User: An arginine on a helix of the target, an IreB family regulatory phosphoprotein from Bacillota, faces a nanobody's CDR2 loop.

The target sequence is: MPSSPNETRRFPLVRDQLRAAAIRRSFQLAYEALREKGYEPIDQLIGYLMSGDPAYVTSHRGARSAMRQFARDELIEELLRYYFEGEA

The starting nanobody is: QVQLVETGGGLVQPGGSLRLSCTASGFTLKDYIVTWYRQAPGKQRELVAVIYPGGDGTNYTDSVRGRFTISRDNTKNMVYLQMNSLKPEDTAVYYCNVFENSSWGQGTQVTVSS

Backbone model:
Amino acid sequence: MPSSPNETRRFPLVRDQLRAAAIRRSFQLAYEALREKGYEPIDQLIGYLMSGDPAYVTSHRGARSAMRQFARDELIEELLRYYFEGEA
Amino acid sequence: QVQLVETGGGLVQPGGSLRLSCTASGFTLKDYIVTWYRQAPGKQRELVAVIYPGGDGTNYTDSVRGRFTISRDNTKNMVYLQMNSLKPEDTAVYYCNVFENSSWGQGTQVTVSS
Repeated sequence: MPSSPNETRRFPLVRDQLRAAAIRRSFQLAYEALREKGYEPIDQLIGYLMSGDPAYVTSHRGARSAMRQFARDELIEELLRYYFEGEA
Repeated sequence: QVQLVETGGGLVQPGGSLRLSCTASGFTLKDYIVTWYRQAPGKQRELVAVIYPGGDGTNYTDSVRGRFTISRDNTKNMVYLQMNSLKPEDTAVYYCNVFENSSWGQGTQVTVSS
């Protein structure tokens, strides 16, 4: 824990390339499955990431199960890496 | 806790082949990302192969790419690892799992030696 209120806390990250690729694939699956079911995929994914409620993600094509296999902080990590570092 | 059962290991010569099988009791694998890991003596368990649900593909670590093939049969609730061109460095206990599960089965021993 930080020793004063102004100190930045460290967030511990552990990354495996195959696990990271599985996360990215799960996002793609969820996007496609949501669109196929008539939802706005970005709205639904934001709903899930902000609330933790898997009901925002369709069960179609196993998308809900695939997204739930990962902690939300891992999902967010991969989004941030894609935004700042691009795909490997 | 989810329990997965691995079978199909054995002793083979270098260059040989084995097919490992994975099934789960009490739940269906069809919607899950299913994984194969291996653990050699004195080493940490490593992820070697991944299969995505719904026919969305597979992935492998570089050391096994082109030699190992992960597949699934949803009608039998089974996932397989076909291991070809086996090398002594493939010797390990092999485990299947799903990413969210922290429990491990007994694994199946693969030994590649002349």

How do they meet?

Model: All structures and binding changes here are computed, not measured. Numbering is sequential along each chain, not by an antibody scheme. The arginine is the target's Arg25. The nanobody's CDR2 and framework lie along that helix, back to target Leu18, while CDR1 and CDR3 reach target Gln69 and Phe70. The starting nanobody is the first working design.

User: What's the effect of Tyr52→Gln + Pro53→Leu + Phe99→Leu on binding?

Model: Strongly negative, by prediction. In the working design, Tyr52 rests against target Ala22 and Arg25, Pro53 grazes target Leu29 and Arg61, and Phe99 covers target Arg19, Ala22 and Phe70. The variant has no reliable modelled placement. Losing both aromatic rings may remove too much nonpolar contact.

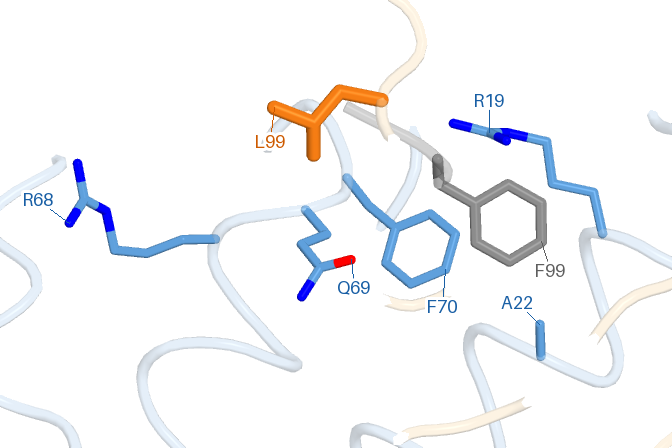
Phe99→Leu near target Arg19, Ala22 and Phe70, with the old side chain gray, the new one orange and target residues blue. In every panel, a dashed line is a polar contact in that particular model; a bond that most other predictions lack is treated as absent in the text.

User: Evaluate Asp31→Gln: better binder, worse binder, or equivalent?

Model: Predicted equivalent, so it is not kept. This CDR1 position still touches target Gly62, and glutamine adds a hydrogen bond to the backbone of target Ser59. That bond may merely replace one to water.

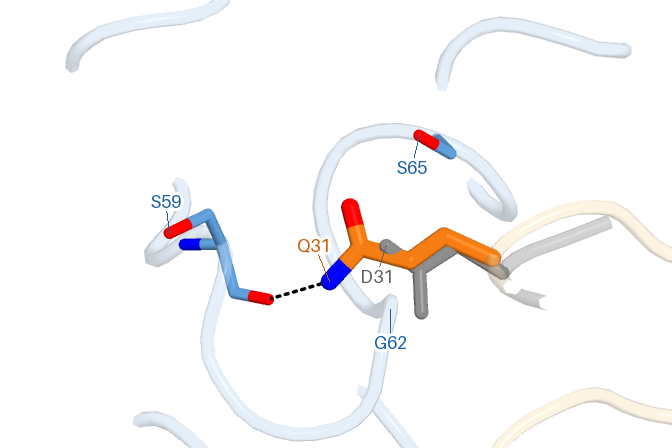
Asp31→Gln with target Ser59, Gly62 and Ser65.

User: Which direction does affinity move with Pro53→Ser?

Model: Predicted affinity stays about put, and proline remains. Serine, like proline, only brushes the target. The nanobody's Ile33 loses target Ala66, and its Asp56 loses a backbone hydrogen bond to target Arg25 and a salt bridge to target Arg61, so those contacts seem dispensable here.

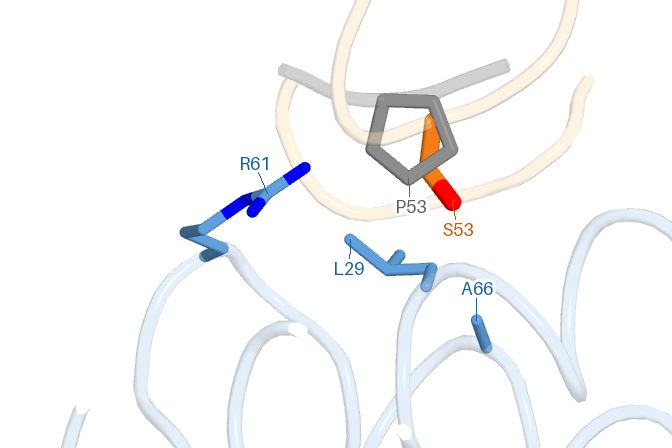
Pro53→Ser with target Leu29, Arg61 and Ala66.

User: Is Tyr52→Gln + Phe99→Leu a downgrade from the working design?

Model: Yes, a predicted downgrade. Even with Pro53 intact, replacing the two rings beside target Ala22 leaves no dependable pose. Either mutation could be responsible.

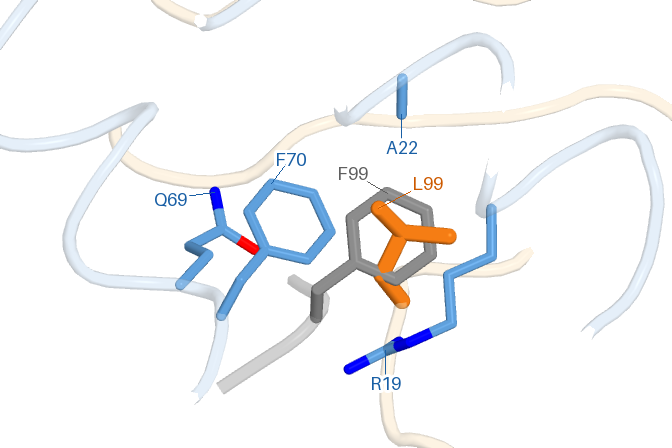
Phe99→Leu with target Arg19, Ala22, Gln69 and Phe70.

User: How does Asn59→Phe + Val98→His + Glu100→Tyr stack up?

Model: Far behind, in the predictions. Asn59 ordinarily touches target Leu18, while Val98 skims target Gln69 and Glu100 lies against it. Three new rings may crowd the interface, but the variant's placement is too uncertain to tell.

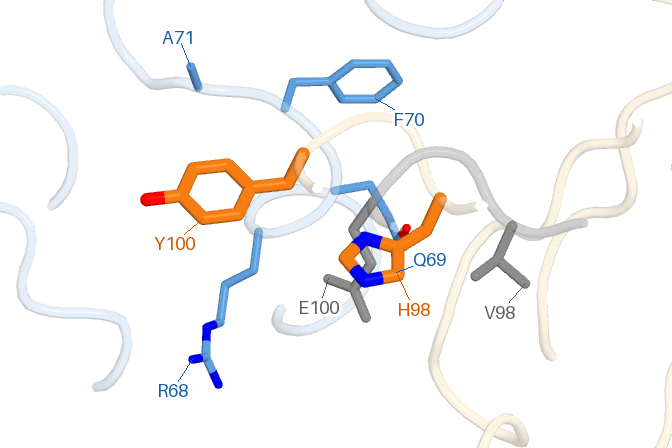
Glu100→Tyr and Val98→His near target Arg68, Gln69 and Phe70.

User: What does Val50→Ile + Gly57→Arg do to binding?

Model: The computed effect is strongly negative. Val50 contacts target Leu18, and Gly57 sits just beside target Arg25. No convincing pose emerges, though a long, positive side chain next to another arginine is a plausible liability.

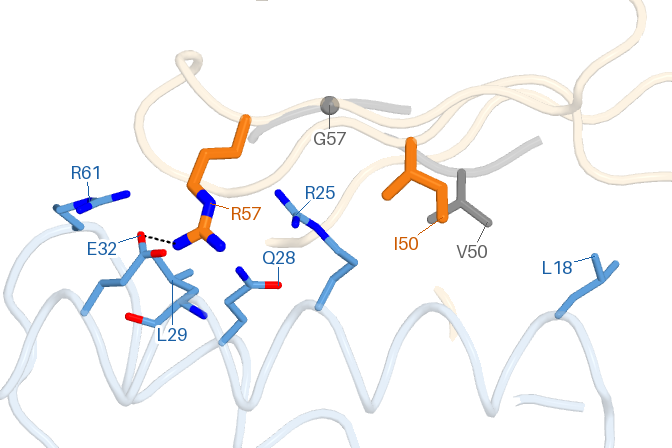
Gly57→Arg and Val50→Ile near target Leu18, Arg25 and Arg61.

User: Is Val98→Tyr + Phe99→Lys better, worse or equivalent?

Model: A much worse binder, as modelled, with no settled pose. Lysine would bring positive charge to the phenylalanine's place between target Arg19 and Phe70, probably a poor match. The tyrosine near target Gln69 may contribute too.

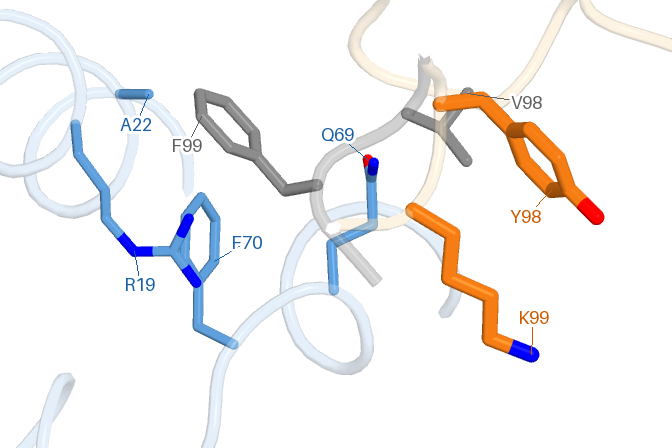
Phe99→Lys and Val98→Tyr laid onto the earlier design's pose, with target Arg19, Ala22, Gln69 and Phe70.

User: Which way does affinity go with Glu100→Gly?

Model: Upward, by prediction, and this becomes the working design. Glycine gives up most of glutamate's contact with target Gln69, but the neighbouring Phe99 gains a backbone hydrogen bond to that residue. Removing the side chain probably lets the CDR3 backbone settle closer.

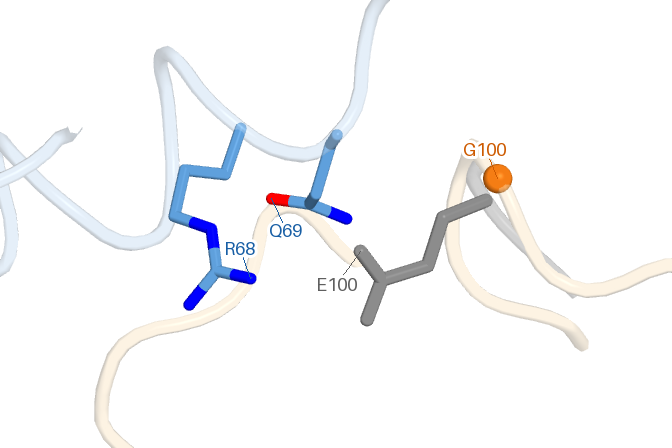
Glu100→Gly with target Arg68 and Gln69.

User: Should Ile33→Phe + Asp56→Pro + Phe99→Asn be considered a downgrade?

Model: Yes, a large predicted one, with no trustworthy pose. Ile33 normally nestles against target Ala66, Gln69 and Phe70, where a ring may not fit. Proline removes Asp56's charge near target Arg61, and asparagine replaces Phe99's broad nonpolar face with a small polar group. Their shares cannot be separated.

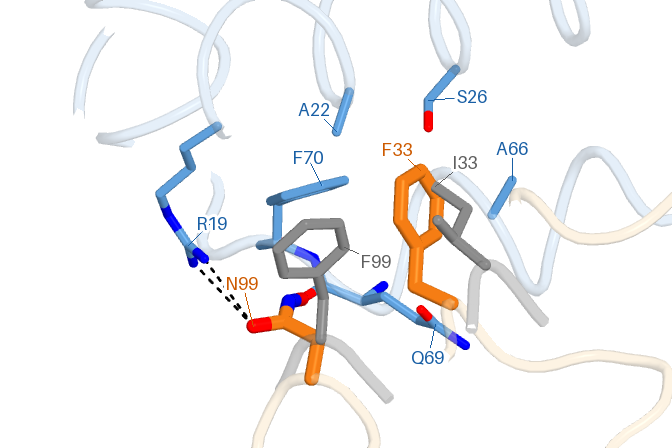
Ile33→Phe and Phe99→Asn near target Ala22, Ala66, Gln69 and Phe70.

User: How does Gly57→Val compare with the working design?

Model: It is predicted to fall far behind. Valine makes more contact with target Arg25, but Asp56 loses its bonds to target Arg25 and Arg61, and Ile33 loses target Ala66. Pro53→Ser sheds the same contacts without penalty, so they do not explain the drop. A branched side chain may strain this part of CDR2.

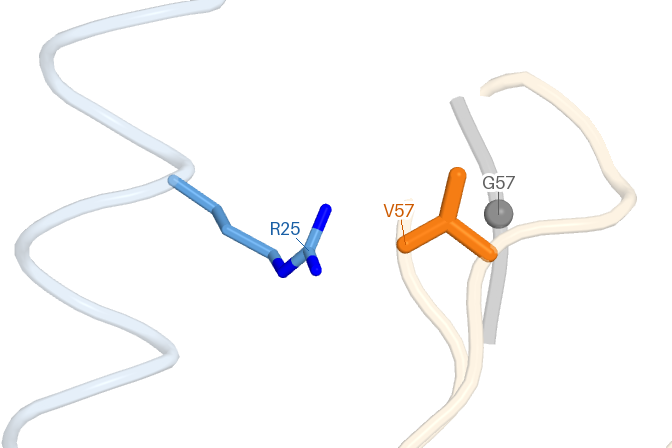
Gly57→Val with target Arg25.

User: What's the effect of Ile33→Thr + Pro53→Leu + Gly100→Lys?

Model: Negative, as computed. Threonine hydrogen-bonds to target Gln69 but lacks isoleucine's packing with target Ala66 and Phe70. Leucine reaches target Ala66 and Gln69, and lysine lies along target Gln69 and Phe70. The framework gains contact around target Leu18, while the nanobody's Asp31 and Tyr32 lose their hold. The new contacts apparently cannot make up for a loosened CDR1.

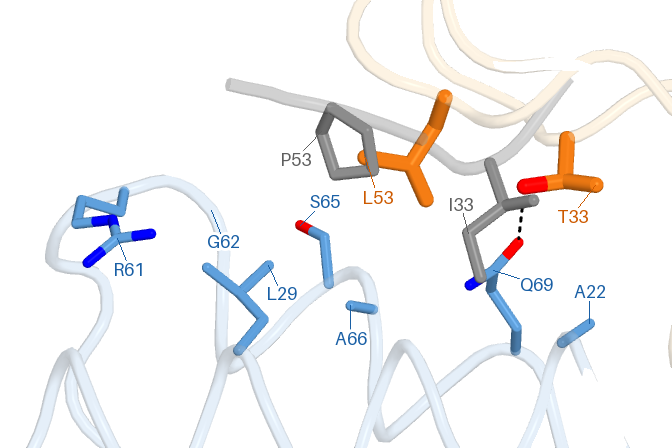
Ile33→Thr and Pro53→Leu near target Leu29, Ala66 and Gln69.

User: Evaluate Phe99→Ile: better, worse or equivalent?

Model: Predicted to be much worse. This mutation alone leaves no credible pose. Isoleucine is also hydrophobic, so the inference is that spanning target Arg19, Ala22, Gln69 and Phe70 takes the ring's size and flat shape.

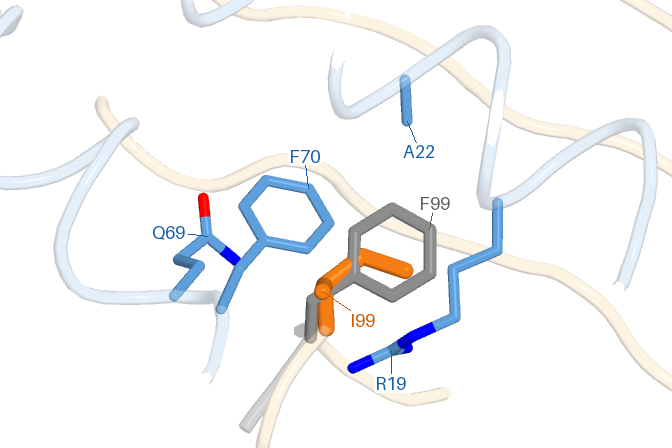
Phe99→Ile with target Arg19, Ala22, Gln69 and Phe70.

User: Where does affinity move with Ile33→Lys + Pro53→Gln?

Model: Sharply downward in the predictions, and the placement is uncertain. Pro53 has only glancing contacts and tolerates serine, so suspicion falls more on putting a charge where Ile33 meets target Ala66 and Phe70. The glutamine cannot be cleared, however.

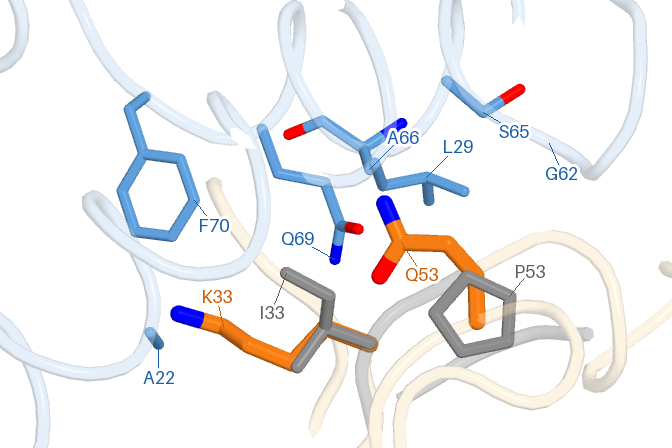
Ile33→Lys and Pro53→Gln laid onto the earlier design's pose, near target Leu29, Ala66, Gln69 and Phe70.

User: Is Tyr52→Phe + Gly57→Ser a downgrade?

Model: No, a predicted upgrade, and both mutations join the working design. Phenylalanine keeps target Ala22 and Arg25 and adds Ser26. Serine hydrogen-bonds to target Arg25 as Asp56's backbone bond to it disappears, and Pro53 settles against target Gly62. A small hydroxyl side chain may fit where valine and arginine do not, though either mutation could supply the gain.

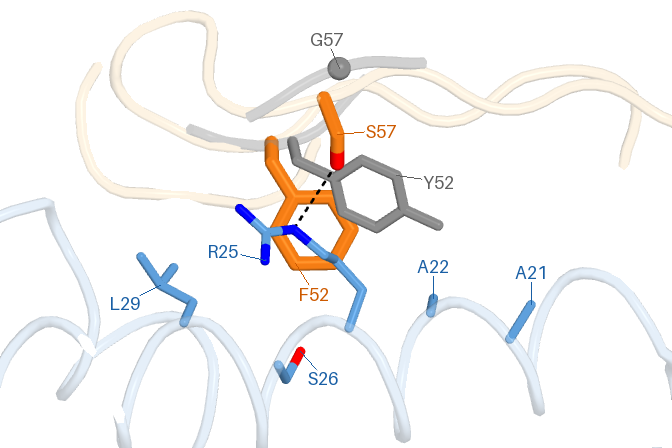
Tyr52→Phe and Gly57→Ser near target Ala22, Arg25 and Ser26.

User: How does Leu29→Phe + Val50→Tyr + Phe52→Met stack up?

Model: Ahead, as modelled, and all three are carried forward. Where valine touches just target Leu18, tyrosine also covers Ala21 and Ala22 and hydrogen-bonds to the Ala21 backbone. The alanines' small side chains probably leave room for a ring. Methionine retains only target Arg25, and the nanobody's position 29 has no lasting target contact either way. Pro53 gains target Leu29, while Gly100 loses a backbone hydrogen bond with target Gln69. Tyr50 is the likeliest contributor, but it is never tested alone.

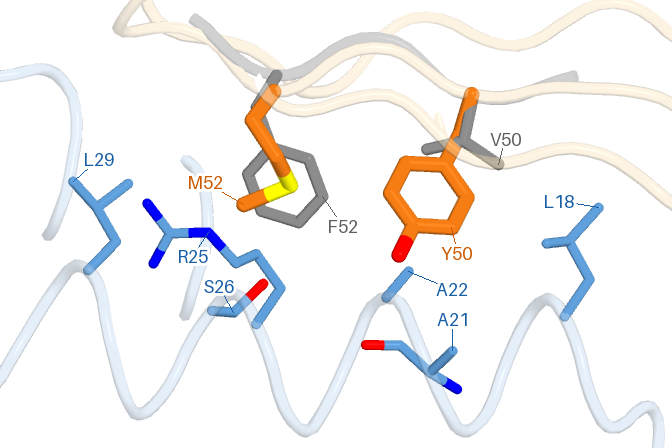
Phe52→Met and Val50→Tyr near target Leu18, Ala21, Ala22 and Arg25.

User: What effect does Tyr32→Arg + Tyr50→Trp + Phe99→Met have?

Model: A strongly negative one, by prediction. Arginine hydrogen-bonds to target Gln69 but gives up Ser65. Tryptophan extends to target Arg25 and shifts its hydrogen bond from the target's Ala21 backbone to that of Leu18. Methionine keeps target Gln69 and Phe70 but loses Arg19 and Ala22. Asp31 trades target Gly62 for a backbone bond to Ser65, and Pro53 loses target Leu29. The shortened reach at position 99 fits the isoleucine result, though all three mutations may matter.

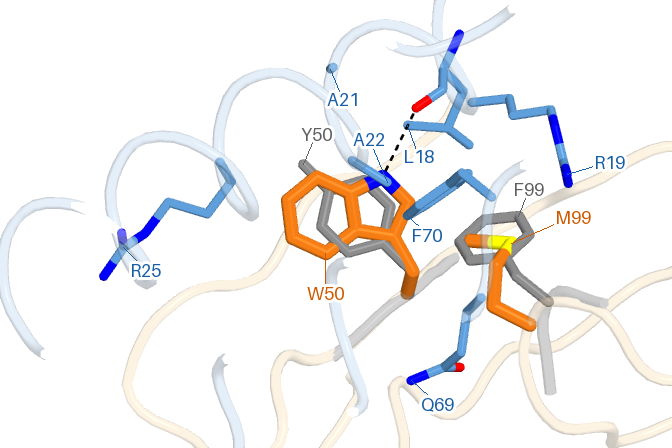
Tyr50→Trp and Phe99→Met near target Leu18, Arg19, Ala22 and Phe70.

User: Which design is best overall?

Model: The one carrying Leu29→Phe + Val50→Tyr + Tyr52→Met + Gly57→Ser + Glu100→Gly. It is predicted to bind far better than the start, with a confidently modelled interface.

Its sequence is: QVQLVETGGGLVQPGGSLRLSCTASGFTFKDYIVTWYRQAPGKQRELVAYIMPGGDSTNYTDSVRGRFTISRDNTKNMVYLQMNSLKPEDTAVYYCNVFGNSSWGQGTQVTVSS

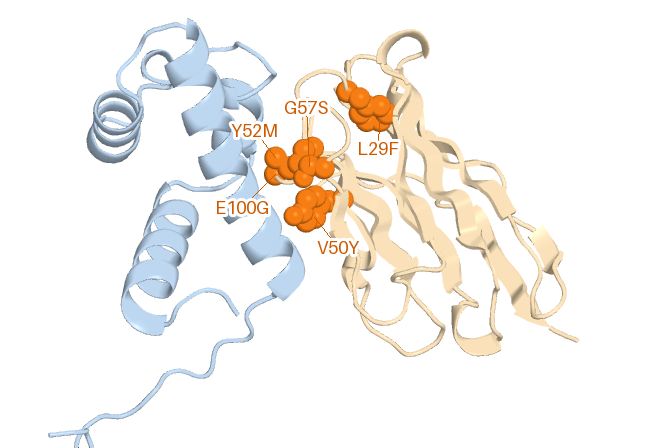
The final complex, with the target pale blue, the nanobody pale orange and side chains that differ from the start as orange spheres.

User: What does this target want from a binder?

Model: The predictions favor phenylalanine at nanobody position 99, bridging target Arg19 and Ala22 to Gln69 and Phe70. Every variant replacing it fares worse. Beside it they favor glycine at 100, apparently freeing the backbone to bond with target Gln69, and isoleucine at 33 against target Ala66 and Phe70.

Along the Arg25 helix, they favor tyrosine at 50 over target Leu18, Ala21 and Ala22, with phenylalanine or methionine at 52 and a small serine at 57 meeting target Arg25. Those preferences come from combined mutations and are less certain.

They disfavor isoleucine at 99 and valine at 57, and more tentatively a charge at 33 or 99 or bulk at 57 or 100. An extra hydrogen bond, as at position 31, does not by itself improve predicted binding.